The starting design was a 124-residue nanobody (VHH) modelled against an AA1-like domain-containing protein from Xylariaceae. All structures and binding effects described here were computed rather than measured.

Target sequence: MHFFSSLVFGLGLIAGTQASPAESRGVAVVHLKFHGGPASYDLYVPEDGSVVPTNNDISVSIIDVDTPNYDAISLCTFNTPGQKALVGSTTPQGVKQITVGPPQPVLSVSCRAK

Starting design: QVQLQESGGGLVQPGGSLRLSCAASGRTSSNSYMGWFRQAPGKGREFVASINWSDGSTDYTDSVKGRFTISRDNAKNTMYLQMNNLKPEDTATYYCARPRRRGNTIIVDYGAHWGQGTQVTVSS

Folding the sequences together gives this model.
């Protein structure tokens, strides 16, 4: 019975309860939220150039960049079936948004460090 | 920096034509692009057409190919969009901007100067 790989010396403090321990190497992660009308999904993309599939086929029109001070329009590549334009804007609340035109699925995303 | 002013919009019946103008002030650098974008109510600003200011090459979104023609007049520092055979789905506010291109992606960065735009309404 090997379910105690997560038990670390009984120091059950809340320490380390955030971004799970996968391969935490200090690689920053950008948080993106993709909207297609009422539907939406989140994606967490390491800033190391790795290609992250979305596994989601909603037709995306707006991407919120929920990571502050990160220029996703310049630093990320959004792989889509067709040509697109990306138009940056900022909400009144200061959230950076990217409008995708025409709306279409985003197949994968890769992002790099600034 | 460049200041952009759109004009030439109006109300037109389906099948009609309009010519939009984008007057640019300030210096135009080589290898720069200019482009037309449009925004219908409840939608984001979508790409319509672009022109490379140095070599005149053009690109269009699929829905306007064969109907719209982007052009420039270097002497007047002005870009145009000739819109023929207009359809109700062309109804939008039209804006000009200076995008950049990265592969199959046209980009207008944050902080771009957008004018008030010019309204195009296609209605019978």
């Amino acid at each position: 019975m090997h379910f105690f790989s997560s038990l670390v010396f009984g120091l059950g403090l809340i320490a380390g309860t955030q971004a799970s321990p996968a391969e935490s190497r200090g690689v920053a992660v950008v948080h993106l939220k993709f909207h297609g009308g009422p539907a939406s999904y989140d994606l967490y993309v390491p800033e190391d150039g790795s290609v992250v599939p979305t596994n989601n086929d909603i037709s995306v029109s707006i991407i919120d960049v929920d990571t502050p001070n990160y220029d996703a329009i310049s630093l990320c590549t959004f792989n889509t079936p067709g040509q697109k334009a990306l138009v940056g804007s900022t909400t009144p609340q200061g959230v950076k948004q990217i409008t995708v035109g025409p709306p279409q699925p985003v197949l994968s995303v890769s992002c790099r460090a600034k | 920096q460049v200041q952009l002013q759109e004009s030439g919009g109006g109300l037109v019946q389906p099948g009609g034509s309009l010519r939009l103008s984008c007057a640019a002030s300030g210096r135009t650098s080589s290898n720069s692009y200019m482009g037309w974008f449009r925004q219908a109510p409840g939608k984001g600003r979508e790409f319509v057409a672009s022109i490379n200011w140095s070599d005149g090459s053009t690109d269009y979104t699929d829905s306007v190919k064969g109907r719209f023609t982007i052009s420039r007049d270097n002497a007047k520092n002005t870009m145009y969009l000739q819109m023929n055979n207009l359809k109700p789905e062309d109804t939008a506010t039209y804006y000009c901007a200076r995008p950049r291109r990265r592969g199959n992606t046209i980009i207008v960065d944050y902080g771009a100067h957008w004018g008030q735009g010019t309204q195009v309404t296609v209605s019978s």

Residues are numbered sequentially along each chain, without an antibody numbering scheme. The binder's CDR3 loop lay alongside a target strand, with N104, I106 and V108 making backbone-to-backbone hydrogen bonds to target K84, L86 and G88. Between them, binder T105 contacted target K84 and L86, and binder I107 rested on target I73, part of a short helix. Binder R100, R102 and D109 made hydrogen bonds around that helix, while Y110 lay among target I73, G88, S89, K96 and Q97. From the binder framework, F47 covered target A85, and F37 and W114 met target V87.

## Round 1: Y110->N

Binder Y110, which touched five target residues and hydrogen-bonded to the backbone of target Q97, became asparagine. Predicted affinity decreased sharply, and the starting design remained the current lead. The variant could not be placed reliably on the target, probably because a small amide could not cover the surface that the ring had occupied.

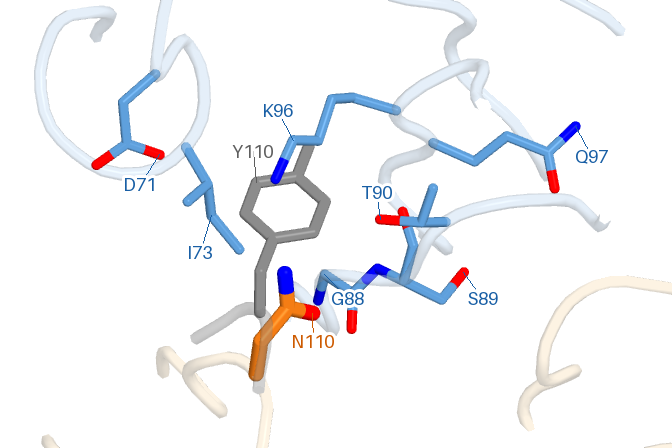
Y110->N near target I73, G88 and Q97, with the old side chain in gray, the new one in orange and target residues in blue. In every panel, a dashed line is a polar contact in that particular model; some don't hold up in repeat predictions, and the text doesn't count them.

## Round 2: N104->W/I106->F

Two CDR3 residues became aromatic. Binder N104 had touched target Q83, I106 had touched target A85, and both had paired with the strand backbone. The double mutant ranked higher and became the current lead.

F106 kept the backbone bonds and contacted both target Q83 and A85, whereas W104 only grazed Q83 and K84. Binder Y33, R45 and F47 gained contacts with target A85, T99 and G101, respectively, while several hydrogen bonds near the helix disappeared. The phenyl ring plausibly added useful packing, but this round alone could not separate the mutations.

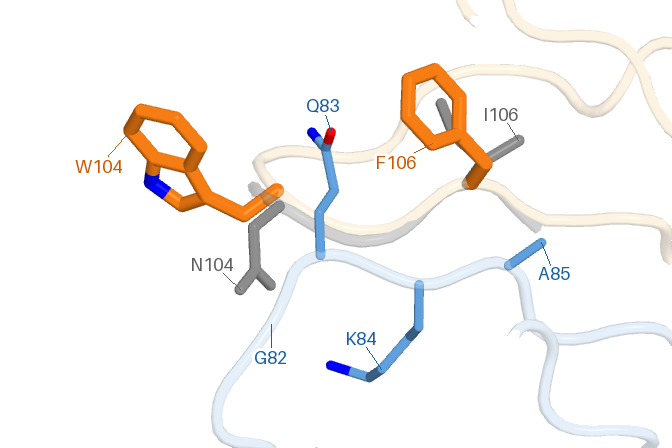
N104->W/I106->F beside target G82, Q83, K84 and A85.

## Round 3: R101->K

Lysine replaced binder R101, which had no persistent target contact. The mutation was expected to reduce affinity and was dropped. K101 made no stable contact either. The three contacts just gained by binder Y33, R45 and F47 gave way to others, suggesting an indirect effect on how the binder sat.

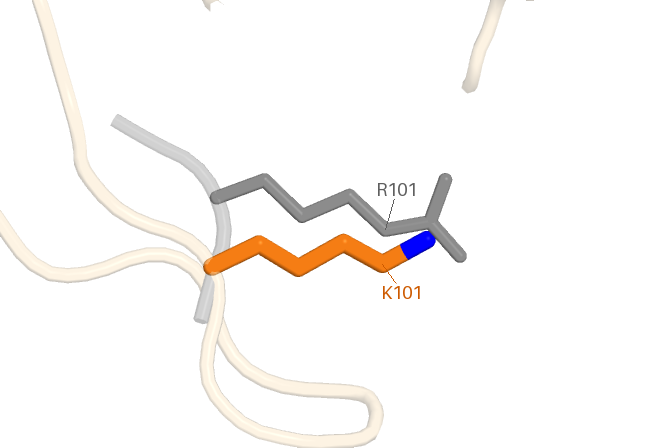
R101->K, with no target residue close enough to be drawn.

## Round 4: Y33->W/Y110->H

Two binder tyrosines were exchanged: Y33 in CDR1, which rested on target A85, and Y110, whose contacts now also included target D71. The result was expected to be a much weaker binder and was discarded. No dependable binding geometry emerged. Extra bulk at 33, a smaller ring at 110, or both could have been responsible.

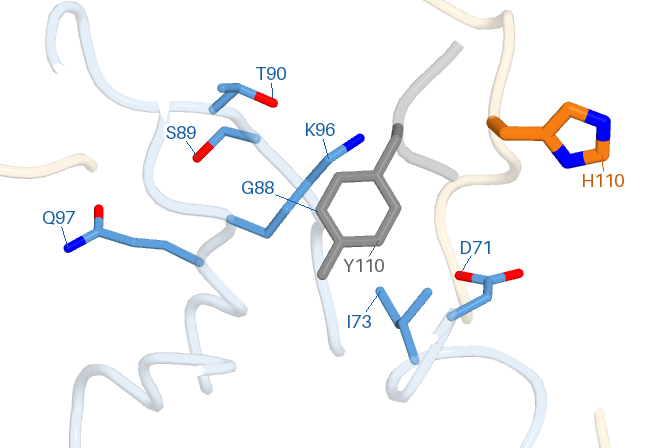
Y110->H among target D71, I73, G88, S89, K96 and Q97.

## Round 5: T105->S

Binder T105, which hydrogen-bonded to target K84 and lay against K84 and L86, lost its methyl group. This variant ranked far lower than the current lead, which was retained. Serine preserved the hydrogen bond but not the packing, so the methyl group may have helped seat this particular version of the loop.

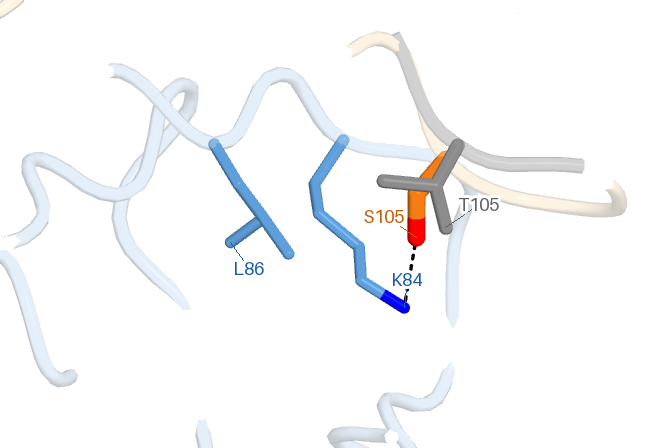
T105->S next to target K84 and L86.

## Round 6: D59->V

In CDR2, binder D59 lay against target P102 and was changed to valine. Predicted affinity decreased, so aspartate stayed. V59 only brushed target Q83, and the framework contacts rearranged. A branched hydrocarbon may have been a poor match for the polar glutamine nearby.

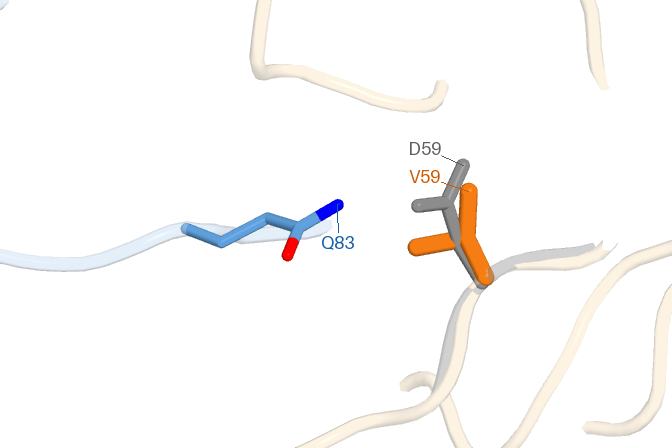
D59->V near target Q83, with the old binder laid onto the new pose.

## Round 7: P99->R/F106->I

Binder P99, in marginal contact with target A85, became arginine, while F106, which touched target Q83 and A85, reverted to isoleucine. Together they were expected to hurt greatly, and neither was kept. The complex could not be modelled with confidence. Isoleucine had allowed strand pairing in the starting design, which cast suspicion on the bulky, charged arginine, although its effect was not isolated.

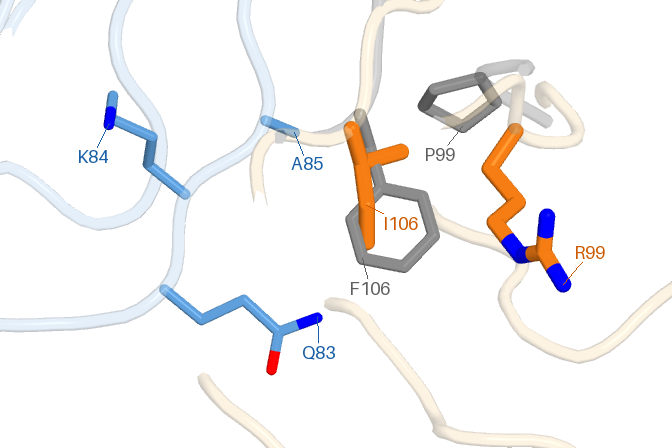
P99->R/F106->I with target Q83, K84 and A85.

## Round 8: Y110->T

Threonine was tried in place of binder Y110, which reached from target D71 and I73 across to K96 and Q97. A large decrease in predicted affinity followed, leaving the current lead unchanged. As with asparagine, no reliable placement was found, consistent with a short side chain failing to span this patch.

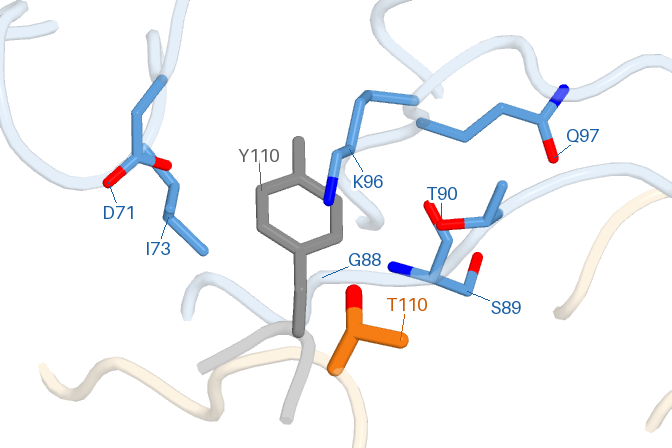
Y110->T facing target D71, I73, G88, K96 and Q97.

## Round 9: N52->G

This mutation removed the side chain of binder N52, a CDR2 residue that lightly touched target Q83. The design ranked lower and was set aside. Glycine had no lasting target contact, and binder Y33, R45 and F47 each lost one, although others formed. Added flexibility in CDR2 was a possible cause.

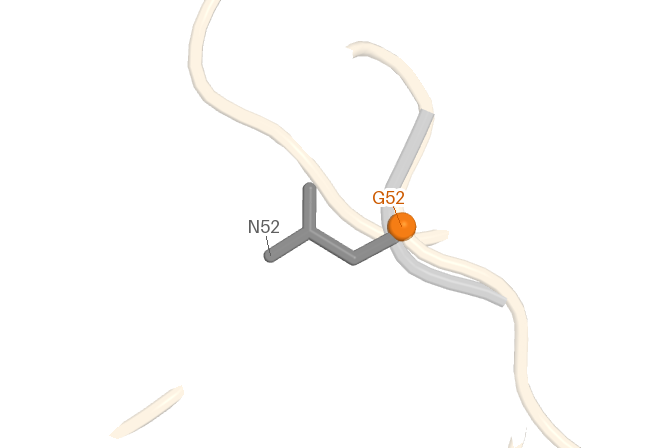
N52->G, with the old binder laid onto the new pose and no target residue near enough to draw.

## Round 10: T105->E/F106->S

Glutamate and serine replaced binder T105 and F106, which together contacted the target from Q83 to L86. The pair was expected to reduce affinity severely and was not carried forward. No trustworthy pose resulted. Any attraction between glutamate and target K84 was apparently outweighed by lost ring packing, a poor fit for the longer acid, or both.

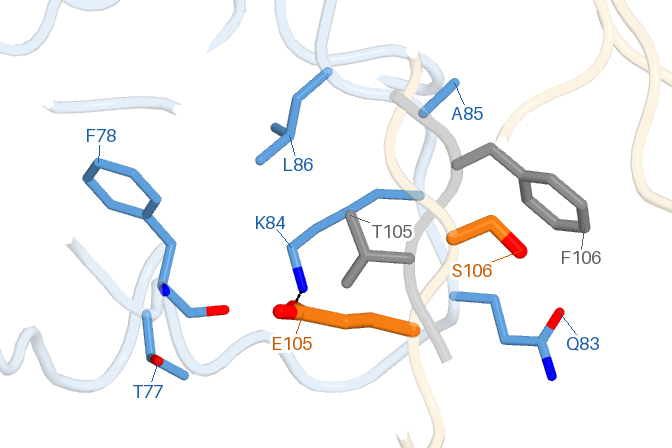
T105->E/F106->S near target T77, F78 and Q83 through L86.

## Round 11: R102->S

Binder R102, hydrogen-bonded to the backbone of target I73, was shortened to serine. The variant was expected to be a weaker binder, and arginine was retained. S102 made no consistent contact, presumably because it lacked the reach to donate a hydrogen bond to the target helix.

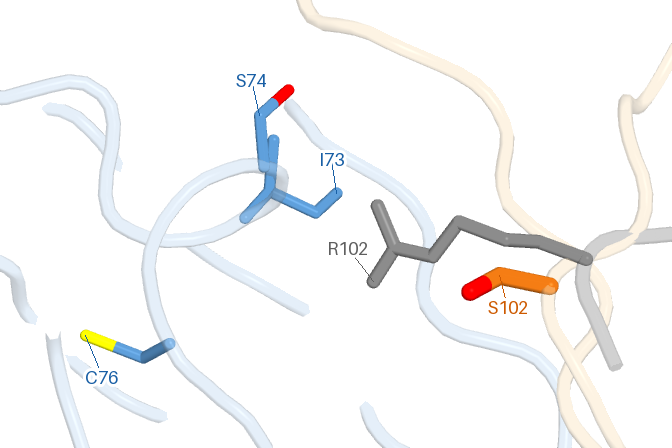
R102->S opposite target I73, S74 and C76.

## Round 12: P99->S

Serine took the place of binder P99, which just reached target A85. Predicted affinity decreased, and the current lead stood. The binder shifted, leaving S99 without a regular target contact. Since proline had offered little direct contact, its value may have been in restraining the base of CDR3.

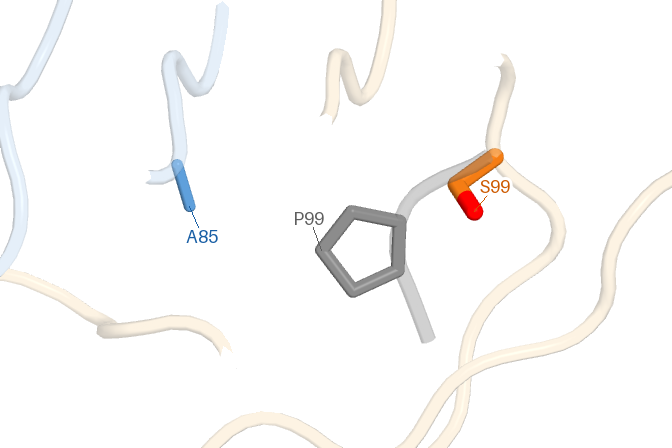
P99->S close to target A85.

## Round 13: W104->N

Binder W104, which only skimmed target Q83 and K84, reverted to asparagine. This was expected to enhance affinity, and the variant became the current lead.

In a shifted pose, N104 hydrogen-bonded to the backbones of target T80 and G82, lay against Q83, and made two hydrogen bonds with K84, one between backbones. Binder E46 also gained contact with target G101 and P102. A compact amide probably suited this target loop better than a bulky indole. The design now differed from the start only by I106->F, which isolated that mutation as a predicted gain.

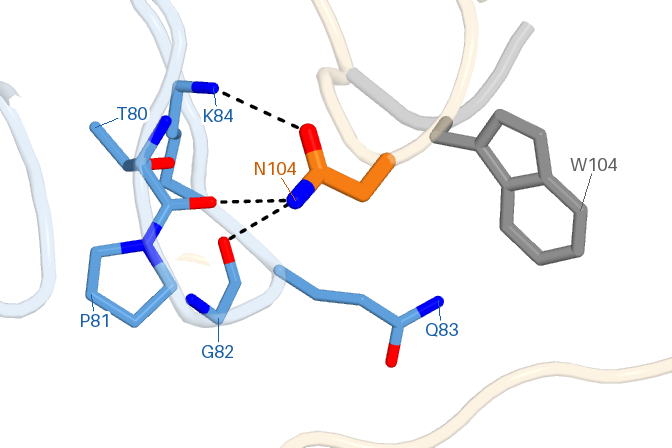
W104->N alongside target T80, P81, G82, Q83 and K84.

## Round 14: Y110->H

Histidine was introduced alone at binder Y110, which still touched target I73, G88, S89, K96 and Q97. The design ranked far lower and was dropped. The binder moved, and H110 held no stable contact. Aromatic character alone seemed insufficient without the length and hydroxyl group of tyrosine.

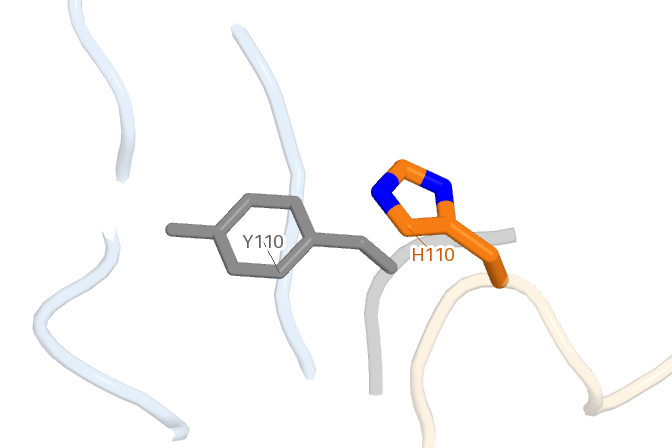
Y110->H, with the old binder laid onto the new pose and no target residue within drawing range.

## Round 15: D59->E/I107->L

Binder D59, now hydrogen-bonded to target Q83, became glutamate, and I107, which contacted target I73 and L86, became leucine. Predicted affinity decreased steeply, so both were rejected. E59 kept the hydrogen bond, but L107 touched only L86, and binder F47 lost its backbone bond to target G101. Altered branching at 107 may have loosened the hydrophobic fit, though the longer acid could also have contributed.

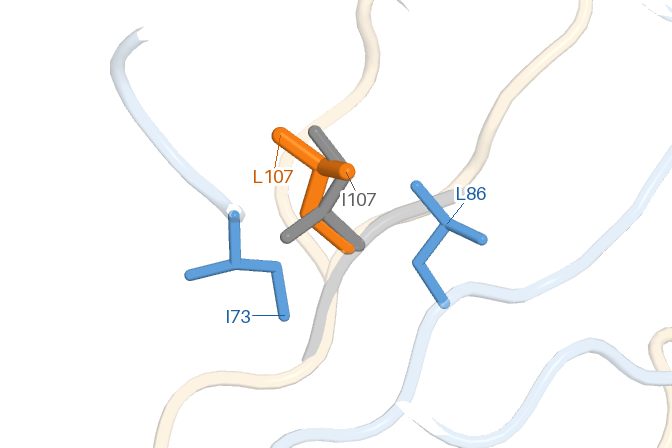
I107->L beside target I73 and L86.

## Round 16: Y110->T

With N104 restored, threonine again replaced binder Y110 in the patch around target I73, G88 and Q97. It was expected to hurt substantially, and tyrosine stayed. The pose shifted, and T110 touched only target G88. The missing packing and the lost bond to the Q97 backbone were the likely reasons.

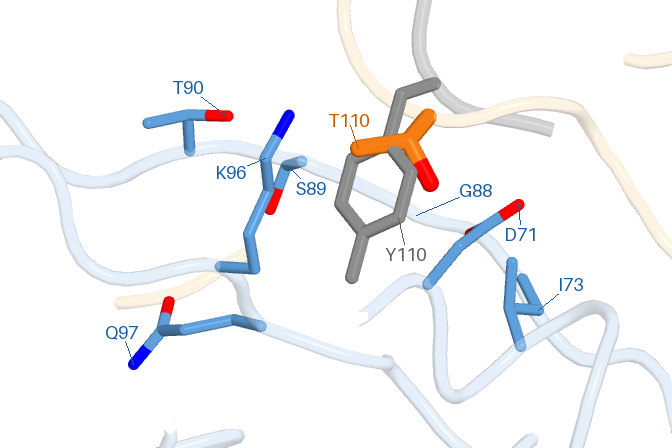
Y110->T shown with target I73, G88, S89, K96 and Q97.

## Round 17: T105->S

Serine was retried at binder T105, which still contacted target K84 and L86. Predicted affinity increased, making this variant the current lead.

S105 kept both the hydrogen bond to K84 and the packing against K84 and L86. Binder R102 gained a bond to the target I73 backbone and contacts with S74 and T77. The same mutation had ranked far lower in round 5, where the only sequence difference was W104. The hydrogen bonds of N104 may have held the loop close enough for the smaller residue to fit well.

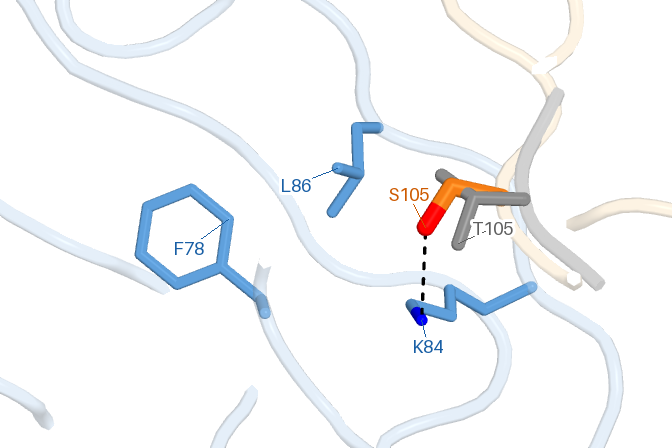
T105->S near target F78, K84 and L86.

## Round 18: N104->D/I107->S

Aspartate replaced binder N104, which bonded to target T80, G82 and K84, and serine replaced I107, which covered target I73 and L86. The variant was expected to be a far weaker binder and was discarded. In the displaced pose, D104 had no sustained contact and S107 scarcely reached either partner. Aspartate lacks the amide's hydrogen-bond donor and serine lacks hydrophobic bulk, so either could have mattered.

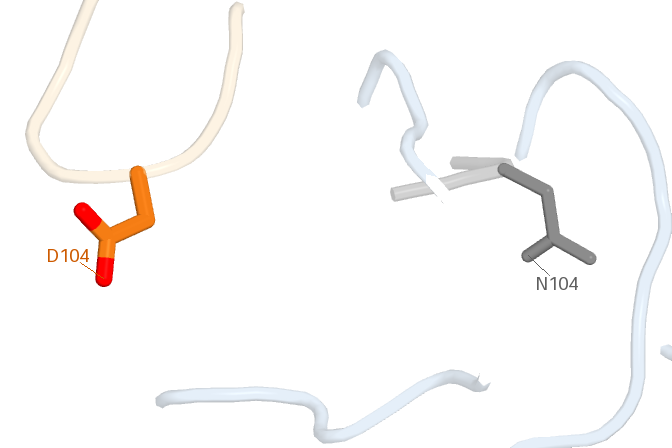
N104->D, with the old binder laid onto the new pose and no target residue close enough to show.

## Round 19: S105->R

Binder S105, seated against target K84 and L86, became arginine. The mutant ranked far lower, and the current lead was kept. No reliable complex was obtained. A long, positive side chain probably crowded the site and may have been repelled by target K84.

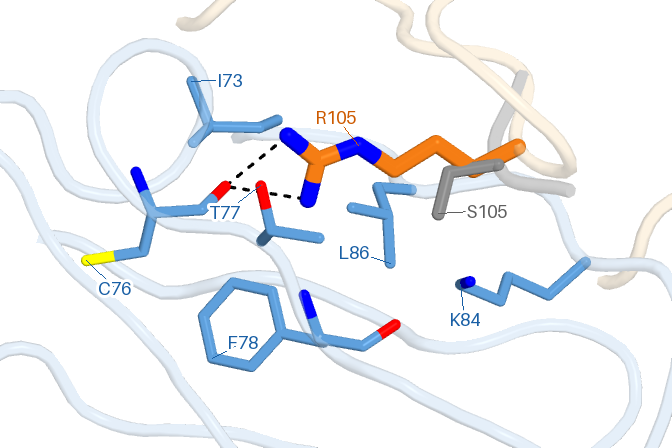
S105->R amid target I73, C76, T77, F78, K84 and L86.

## The final design and what the target favored

The best design overall carried T105->S/I106->F. It ranked far higher than the start, and its interface was predicted with confidence.

Final design: QVQLQESGGGLVQPGGSLRLSCAASGRTSSNSYMGWFRQAPGKGREFVASINWSDGSTDYTDSVKGRFTISRDNAKNTMYLQMNNLKPEDTATYYCARPRRRGNSFIVDYGAHWGQGTQVTVSS

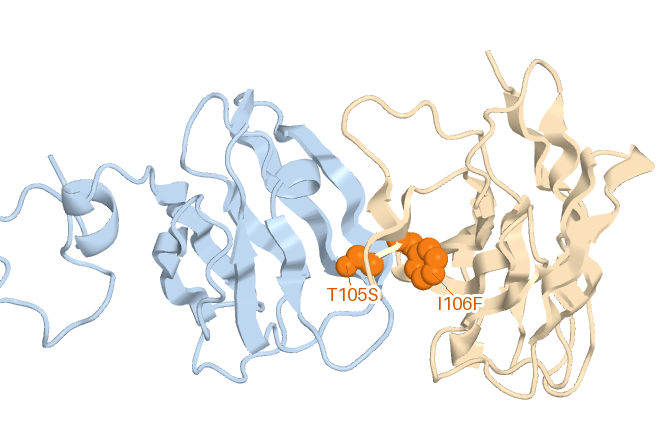
The whole final complex, with the target in pale blue, the binder in pale orange and the T105->S/I106->F side chains as orange spheres.

The predictions favored a CDR3 whose backbone paired with target K84, L86 and G88 through binder positions 104, 106 and 108. Along that stretch, they preferred asparagine at 104 to bond with the target loop and a small hydroxyl residue at 105, with serine ahead of threonine only alongside N104. Phenylalanine was preferred at 106, although its final contacts were backbone bonds that did not explain the preference. Isoleucine at 107 bridged target I73 and L86, but was never mutated alone. Tyrosine at 110 covered the patch between target I73 and Q97 and ranked far above asparagine, histidine and threonine.

Around this core, the predictions favored a long hydrogen-bond donor, arginine, at binder 102 for the target helix, and aspartate at binder 59 facing target Q83. Binder framework residues F37, E46, F47 and W114 supplied further packing but were not varied. The changes to avoid were smaller side chains at 102 or 110, tryptophan at 104 and long, charged residues at 105. Binder N52, P99 and R101 were also best left alone, since their tested replacements reduced predicted affinity even though they had made little or no contact with the target.